# A nanobody against a DUF3223 protein, change by change

Our target was a DUF3223 domain-containing protein from Alphaproteobacteria, possibly just one domain of it. The site was a set of strands bordered by loops and helical residues, mixing hydrophobic and charged side chains.

Here is the target sequence: MGKKKPVNLSSGLTFEAAGKANAYFKKVLNDTPLDQAVSPDNLSNVLALYKDYCNAVPGHDVPHKPINVFRRWNNDERPNGSYVTTSCFYVHFDNGAEKAFSYSKAVSAIANHFG

And here is the starting nanobody: QVQLVESGGGLVQAGGSLRLSCAVSGRTLNIAMMGWFRQAPGKEREFVATIVVSTGFPLYADSVKGRFTISRDTAKNMVFLQMNSLKIEDTALYYCAVLRYLRRRGGRPSEFKYYWGQGTQVTVSS

Predicted complex (target, then binder):
């Protein structure tokens, strides 16, 4: 019986498998009110997810320090020209900039790169 | 329109204290975060301290942690920065900032936008 790829975050939070990490961050996102900041109890783990994602993806890093994370709608254009709206994490940086990221892509990248 | 008016800057000797104030008026609904940023001559604007409106949770730049305290008066839409143990390197133009989210009709995604004050000068001398 083969092991799933573990996810071990730089915050110290660990998961035996990527599926468990996905479920965890899905709950964190869904528990965060739209347009509001991630709770203080969850902030360090979501920031660690983002930081570890950036380390797992060459050239993905940003030269500014992440300082907060919000739940916001992300407006994706579909191939037929219509839009789909989902919510995701938005990292806010020390220069006032922001960047969206997918927790599921982050988990997958970390699991494949480090696992 | 959102108006931000800073006050409390000035000249102070190293080791001294100042308290900055920022009054936020006009369209003040949907403020997600308030804070202070600073810009020294020839440098980029940098984060000093922020406070999340919904939780009251403060965050500080490493360079000011333990010396500066951010606080707010939620009823009056005011944010403050108590600056203690000031150092020469704290010399900068200090900007009040708010982050608003602007809801759009028909359930379309919110727009997040920073609004900035004109700044108040803090000068720390030896």
């Amino acid at each position: 019986m083969g092991k799933k790829k573990p996810v071990n975050l730089s915050s110290g939070l660990t998961f035996e498998a990527a599926g468990k990490a996905n479920a965890y961050f899905k709950k964190v996102l869904n528990d965060t009110p739209l347009d509001q900041a991630v709770s203080p109890d969850n902030l360090s783990n979501v920031l660690a997810l983002y930081k570890d994602y950036c380390n797992a993806v060459p050239g993905h890093d940003v030269p500014h320090k992440p300082i907060n994370v919000f739940r916001r709608w992300n407006n994706d254009e579909r191939p037929n020209g219509s839009y789909v709206t989902t919510s995701c994490f938005y990292v806010h940086f020390d220069n006032g900039a922001e960047k969206a990221f997918s927790y599921s892509k982050a988990v997958s990248a970390i699991a494949n790169h480090f696992g | 329109q959102v108006q931000l008016v800073e006050s409390g800057g000035g000249l102070v000797q190293a080791g001294g204290s100042l308290r900055l104030s920022c009054a936020v008026s006009g369209r003040t609904l949907n403020i997600a975060m308030m804070g202070w940023f600073r810009q020294a001559p020839g440098k980029e604007r940098e984060f000093v301290a922020t406070i999340v409106v919904s939780t009251g949770f403060p965050l500080y730049a490493d360079s000011v942690k333990g010396r500066f305290t951010i606080s707010r008066d939620t009823a009056k839409n005011m944010v403050f920065l108590q600056m203690n143990s000031l150092k020469i390197e704290d010399t900068a133009l200090y900007y009040c900032a708010v982050l608003r989210y602007l809801r759009r009709r028909g359930g379309r995604p919110s727009e997040f936008k920073y609004y900035w004050g004109q700044g108040t000068q803090v000068t720390v001398s030896s």

Numbering runs sequentially along each chain, without an antibody scheme. All the structures and effects that follow were computed from predicted interfaces, and none was measured.

At the start, the binder's CDR1 lay against the target's Phe70, CDR2 reached Gln36, Ala37 and Pro40, and CDR3 stretched from Asp35 to Asn75 and Gly96. A script chose the changes, always in the binder, and each variant was compared with the parent sequence, the best design up to that point.

## Pro109Leu

All told, the Pro109Leu variant was predicted to bind the target more strongly. Leucine rested against the target's Asn75, as proline had, but the binder's Gly107 gained a backbone hydrogen bond to the target's Trp73. Removing proline's ring may have let CDR3 settle closer. This became the parent sequence.

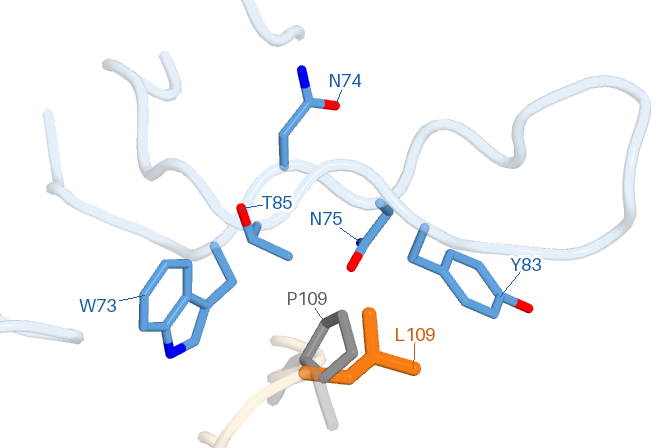
Pro109Leu near the target's Trp73, Asn74 and Asn75, with the old side chain gray, the new one orange and target residues blue. These views use one predicted model apiece and draw its polar contacts as dashes; the text counts only contacts that most of the models share.

## Ser54Asp + Arg103Leu

The predicted effect of Ser54Asp + Arg103Leu on binding was strongly negative. Ser54 had hydrogen-bonded to the target's Gln36, while Arg103 had bonded to the backbone of its Leu34 and formed a salt bridge with its Asp35. The variant could not be placed reliably. Removing a positive charge and adding a negative one near an acidic loop may explain why.

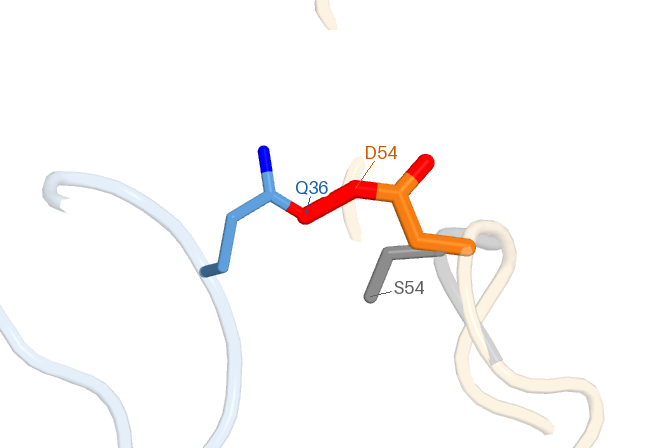
Ser54Asp beside the target's Gln36.

## Phe112Met

With Phe112Met in place, the modelled target was engaged about as well as by the parent sequence. Methionine kept phenylalanine's contacts with the target's Asp35, Phe70 and Arg72 but lost His92, which gained a hydrogen bond from the binder's Tyr114. A flexible hydrophobic chain apparently served as well as a ring. The parent stayed unchanged.

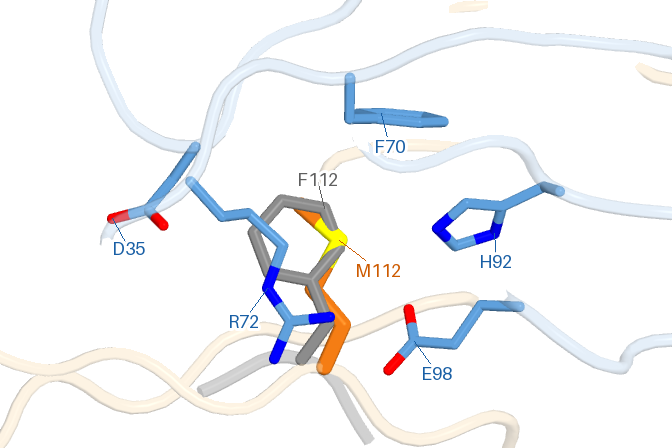
Phe112Met among the target's Asp35, Phe70, Arg72 and His92.

## Val52Asp + Phe112Met

The Val52Asp + Phe112Met variant was predicted to bind far more strongly. Met112 made the contacts we just saw, and the binder's framework Phe37 now met the target's Gly96. Since methionine alone had been neutral, the gain pointed to Asp52, by itself or in combination. Yet aspartate only grazed the target's Ala37, where valine had fitted snugly, so the contacts leave the gain largely unexplained. Both changes were carried forward.

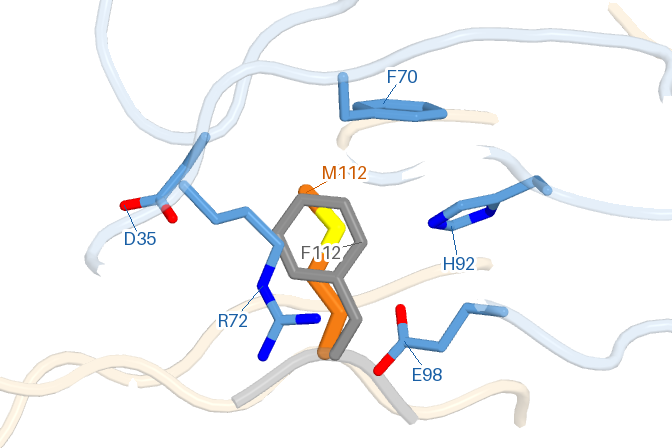
Phe112Met with the target's Asp35, Phe70, Arg72, His92 and Glu98.

## Phe57Asp + Arg105Lys

The computed effect of Phe57Asp + Arg105Lys was strongly negative. Phe57 had covered the target's Pro40 and Arg105 had leaned on its Tyr83, but no dependable complex emerged after the changes. Aromatic rings pair well with proline, so a small charged group there is the likelier culprit, though the lysine may have contributed.

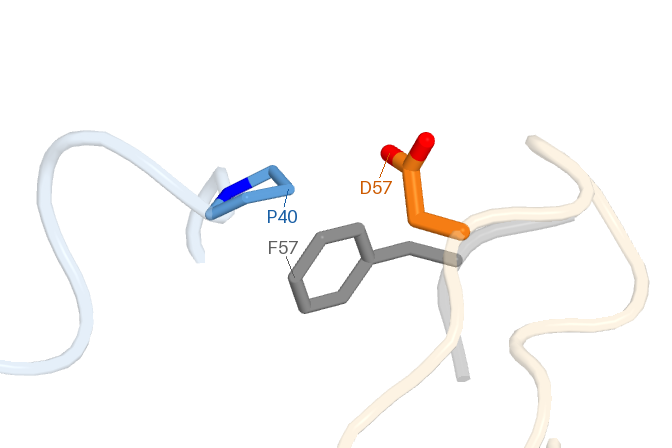
Phe57Asp beside the target's Pro40.

## Asp52Ser + Ser110Asp

With Asp52Ser + Ser110Asp, predicted engagement was far worse than the parent's. Position 52 still just brushed the target's Ala37. Position 110, however, lost both its hydrogen bond to the target's Asp35 and its backbone bond to Arg72. The bond from the binder's Gly107 to Trp73 went too, and new contacts elsewhere did not compensate. Repulsion between Asp110 and Asp35 could have displaced CDR3, although losing Asp52 may also have mattered.

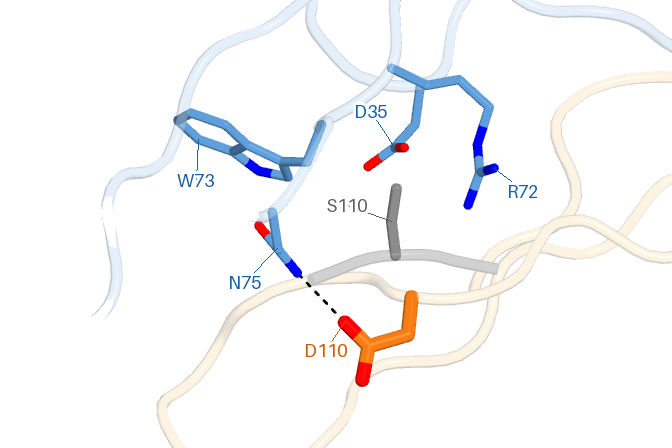
Ser110Asp near the target's Asp35, Arg72, Trp73 and Asn75.

## Met33Pro + Leu109Tyr + Ser110Thr

Overall, this variant was expected to bind far more weakly, and its position on the target was uncertain. The old residues had held the target's Phe70 through Met33, Asn75 through Leu109, and Asp35 and Arg72 through Ser110. Proline could have distorted CDR1, or the bulkier pair could have crowded CDR3; we cannot separate the two.

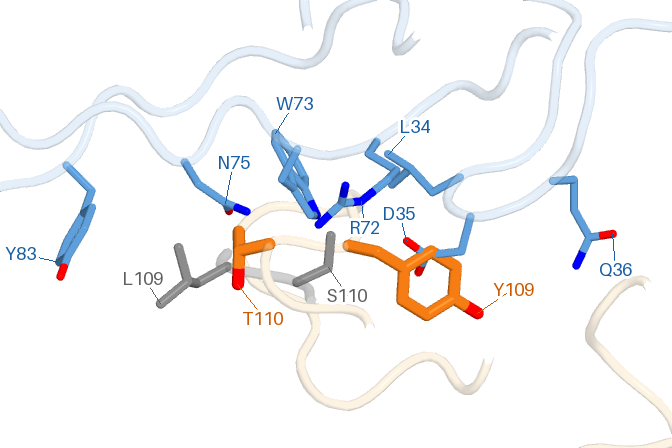
Leu109Tyr + Ser110Thr laid onto the earlier design's pose, near the target's Asp35, Arg72, Trp73 and Asn75.

## Met33Leu + Asp52Tyr + Arg103Lys

The effect of these changes on predicted binding was strongly negative, with no trustworthy placement. Met33 had touched the target's Phe70, Asp52 had skimmed Ala37, and Arg103 had bonded to Leu34 and Asp35. Tyrosine may have been too large, and lysine, though still positive, cannot reproduce all of arginine's hydrogen bonds.

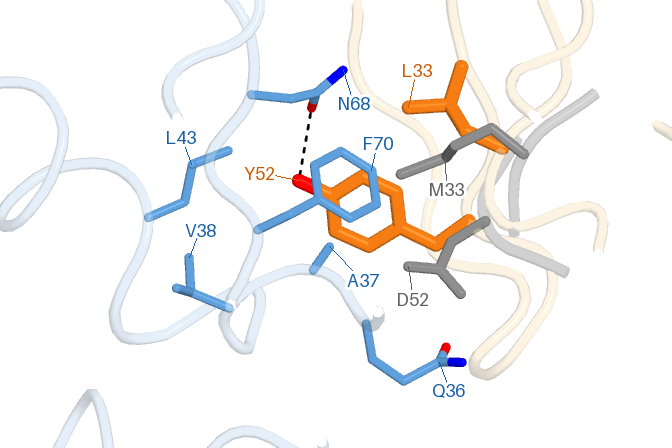
Asp52Tyr + Met33Leu near the target's Ala37, Asn68 and Phe70.

## Arg108Ile

With Arg108Ile in place, the model engaged the target about as well as before. Arginine had made only glancing contact with the target's Trp73 and Thr85, and isoleucine did likewise with Trp73, Asn75 and Tyr83. This side chain seemed peripheral, and the parent kept arginine.

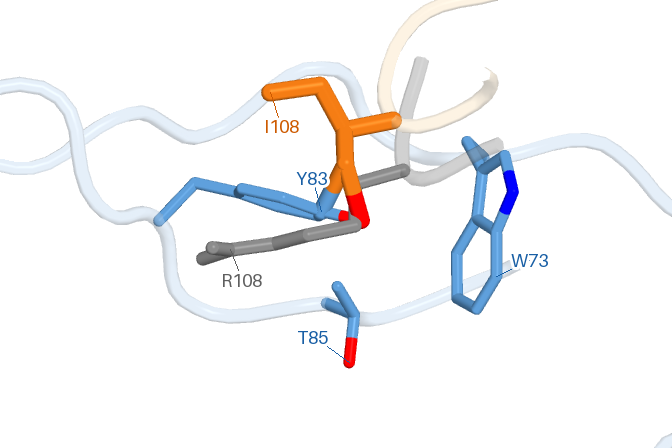
Arg108Ile near the target's Trp73, Tyr83 and Thr85.

## Met33Thr + Ser54Asn + Leu109Ser

Taken together, these changes gave a variant predicted to bind more strongly. Thr33 preserved the contact with the target's Phe70, while Asn54 gave up the hydrogen bond to Gln36 and only brushed it. Ser109 turned a simple contact with the target's Asn75 into a hydrogen bond. A hydroxyl suits that amide, but no change was isolated. All three entered the parent sequence.

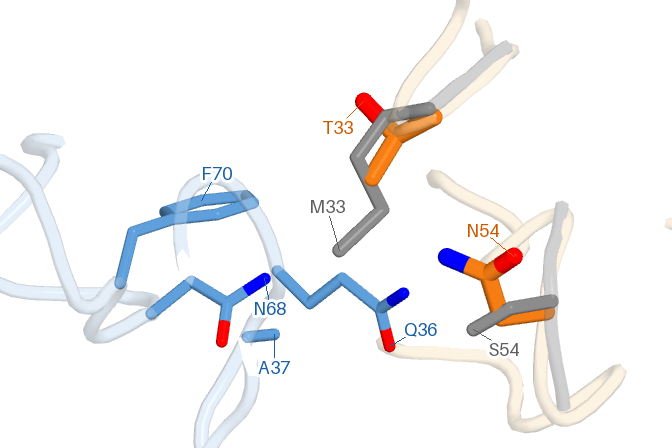
Met33Thr + Ser54Asn near the target's Gln36, Ala37, Asn68 and Phe70.

## Asp52Glu + Phe57Tyr + Ser109Thr

The modelled effect of this trio was negative. The longer Glu52 settled against the target's Ala37 and hydrogen-bonded to Asn68, and Tyr57 still covered Pro40. But Thr109 lost the bond to the target's Asn75, and the binder's Thr33 came off Phe70. Those losses may have outweighed the new contacts.

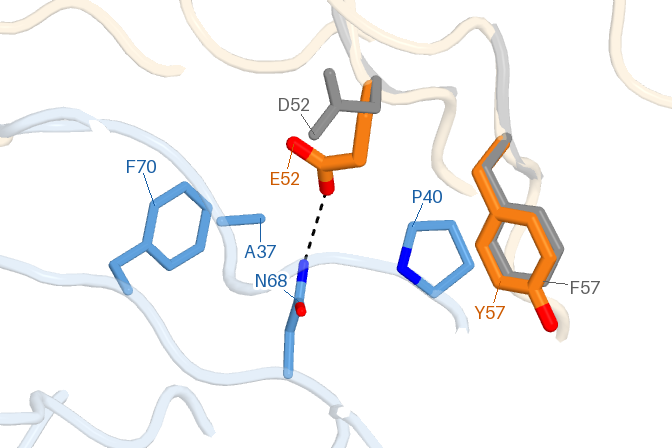
Asp52Glu + Phe57Tyr near the target's Ala37, Pro40, Asn68 and Phe70.

## Leu99Lys

With Leu99Lys in place, the target was predicted to be engaged far worse than by the parent. Leucine had touched both the target's Phe70 and His92; lysine kept only His92. The binder's Ala32 picked up Phe70 without rescuing the result. This single change suggests that the patch favors a hydrophobic partner, since a charge is costly to bury against an aromatic ring.

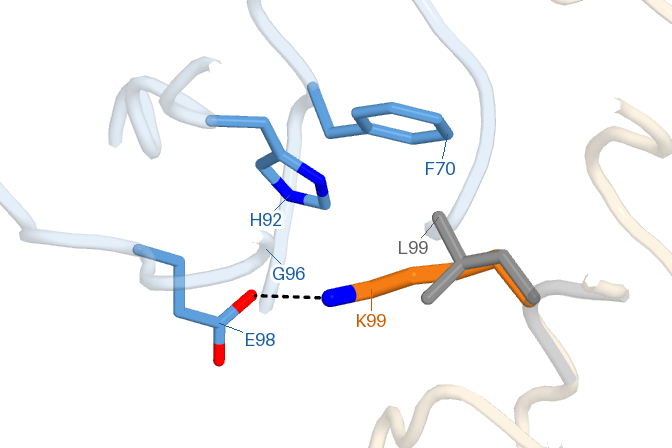
Leu99Lys near the target's Phe70, His92, Gly96 and Glu98.

## Arg105Met + Tyr114Arg

The Arg105Met + Tyr114Arg variant was expected to bind much more weakly, and no credible arrangement was found. Arg105 had been only loosely near the target's Asn75, whereas Tyr114 had lain against Gly96. Glycine leaves backbone exposed for a flat ring to cover, so losing tyrosine is the more plausible cause.

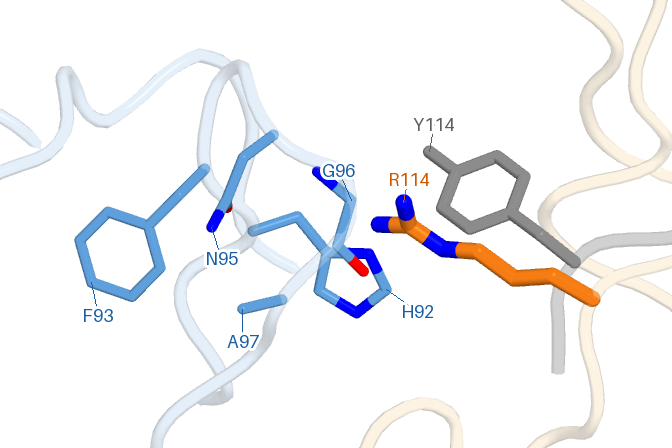
Tyr114Arg laid onto the earlier design's pose, near the target's His92, Asn95 and Gly96.

## Phe57Trp + Tyr101Arg + Arg105His

Here the computed effect on binding was strongly negative. Trp57 kept the target's Pro40, and Arg101 touched Asp35 as tyrosine had, without forming a salt bridge. His105 lost the faint contact with Asn75. Elsewhere, the binder's Thr33, Phe37 and Gly107 lost the target's Phe70, Gly96 and Trp73, respectively, suggesting that the whole binder had shifted.

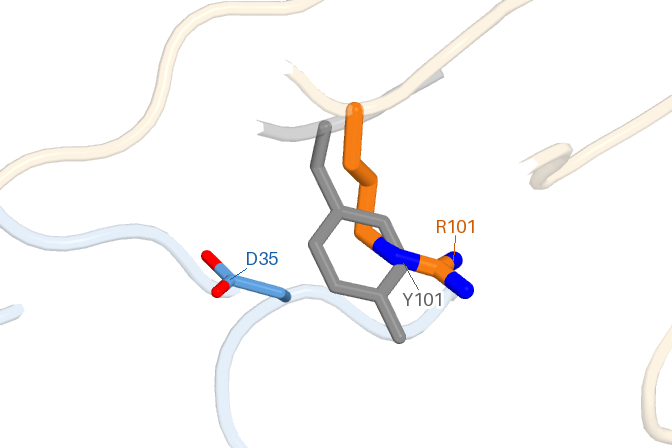
Tyr101Arg beside the target's Asp35.

## Gly107Tyr

With Gly107Tyr, predicted engagement matched the parent's. The backbone hydrogen bond to the target's Trp73 gave way to a light touch, while the binder's Arg108 now rested on that ring. One contact may have offset the other. Glycine was retained.

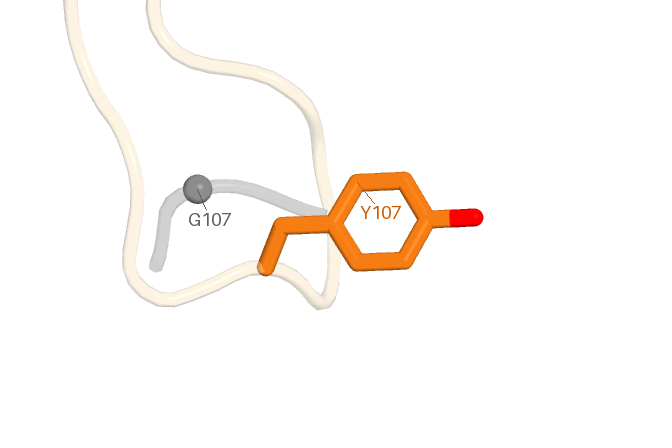
Gly107Tyr, with no target residue close enough to be drawn.

## Phe57Leu + Ser110Ala + Tyr114Glu

All told, this variant was predicted to bind far more weakly and could not be positioned with confidence. It removed the rings lying on the target's Pro40 and Gly96, along with the hydroxyl that had bonded to Asp35. Any of these losses could have mattered.

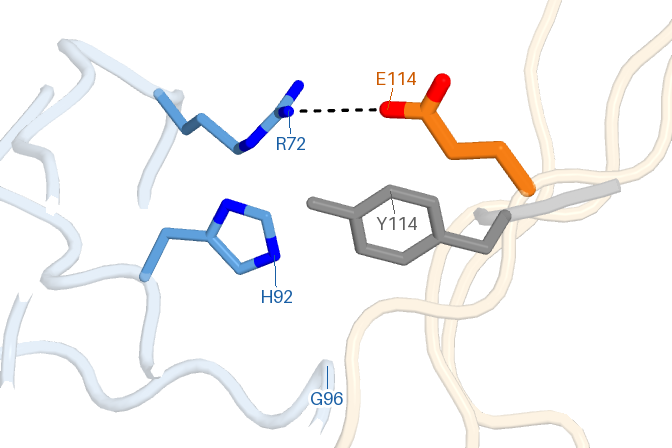
Tyr114Glu near the target's Arg72, His92 and Gly96.

## Leu99Ala + Gly107Ser + Arg108Gln

The predicted effect of these changes was strongly negative. Ala99 reached neither the target's Phe70 nor His92, Ser107 lost the backbone bond to Trp73, and Gln108 stayed as peripheral as arginine. The binder's Met112 also lost the target's Asp35. Positions 107 and 108 had each tolerated another substitution, so suspicion falls on the gap left by leucine.

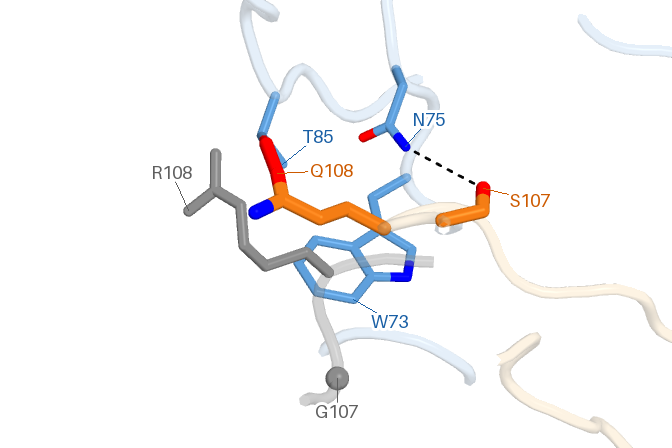
Arg108Gln + Gly107Ser near the target's Trp73, Asn75 and Thr85.

## Leu59Ile + Ser110Pro + Glu111Pro

With these in place, the modelled target was engaged about as well as by the parent. Ile59 traded the target's Leu43 for Ile67 and kept Asn68. Pro110 lost the bond to Asp35 but kept the backbone bond to Arg72, and position 111 remained marginal. The binder's Leu102 and Arg108 gained hydrogen bonds to the target's Arg72 and Asn74, perhaps balancing contacts lost by the binder's Thr33, Phe37 and Phe47. The parent stayed unchanged.

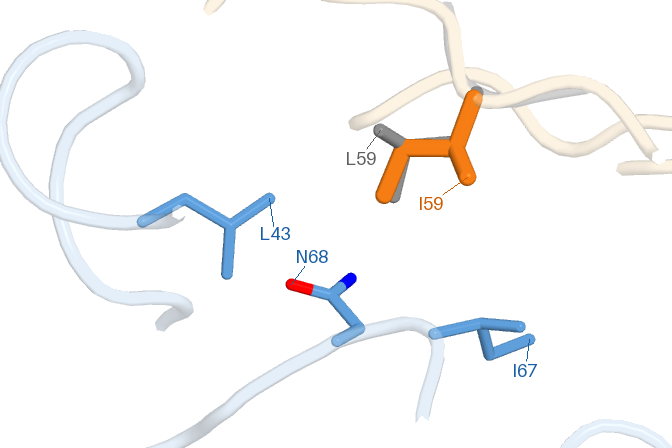
Leu59Ile near the target's Leu43, Ile67 and Asn68.

## What this target wants

The best design overall carried Met33Thr + Val52Asp + Ser54Asn + Pro109Ser + Phe112Met. It was predicted to bind far more strongly than the starting nanobody, through a confidently modelled interface.

Here is its sequence: QVQLVESGGGLVQAGGSLRLSCAVSGRTLNIATMGWFRQAPGKEREFVATIDVNTGFPLYADSVKGRFTISRDTAKNMVFLQMNSLKIEDTALYYCAVLRYLRRRGGRSSEMKYYWGQGTQVTVSS

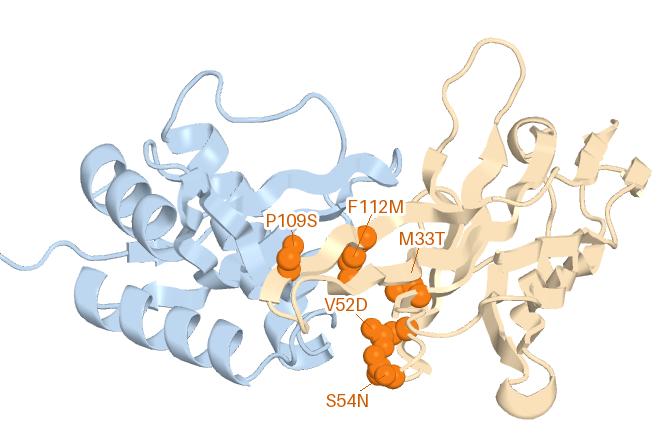
The final complex, with the target pale blue, the binder pale orange and side chains that differ from the start as orange spheres.

The predictions favored nonpolar cover for the target's Phe70 and His92. The binder's Leu99 was the clearest case, with Thr33 and either methionine or phenylalanine at 112 also meeting Phe70. They favored keeping the binder's Phe57 over the target's Pro40 and Tyr114 over Gly96, although those positions were only changed alongside others. In the framework, never varied, Phe47 held the target's Ile67 and Asp94, and Asp62 paired with its Lys65.

Around that core, the favored binder supplied polar partners: Arg103 and Ser110 for the target's Asp35, the backbone at 110 for Arg72, and Ser109 for Asn75. It kept Tyr101 against Asp35 and had aspartate at 52, whose apparent benefit remained unexplained. Positions 107 and 108 offered some freedom.

Above all, the predictions argued against putting a charge on the binder's position 99. More tentatively, they discouraged shrinking that leucine, replacing the rings at 57 and 114 with charged groups, or bringing an acid close to the target's Asp35.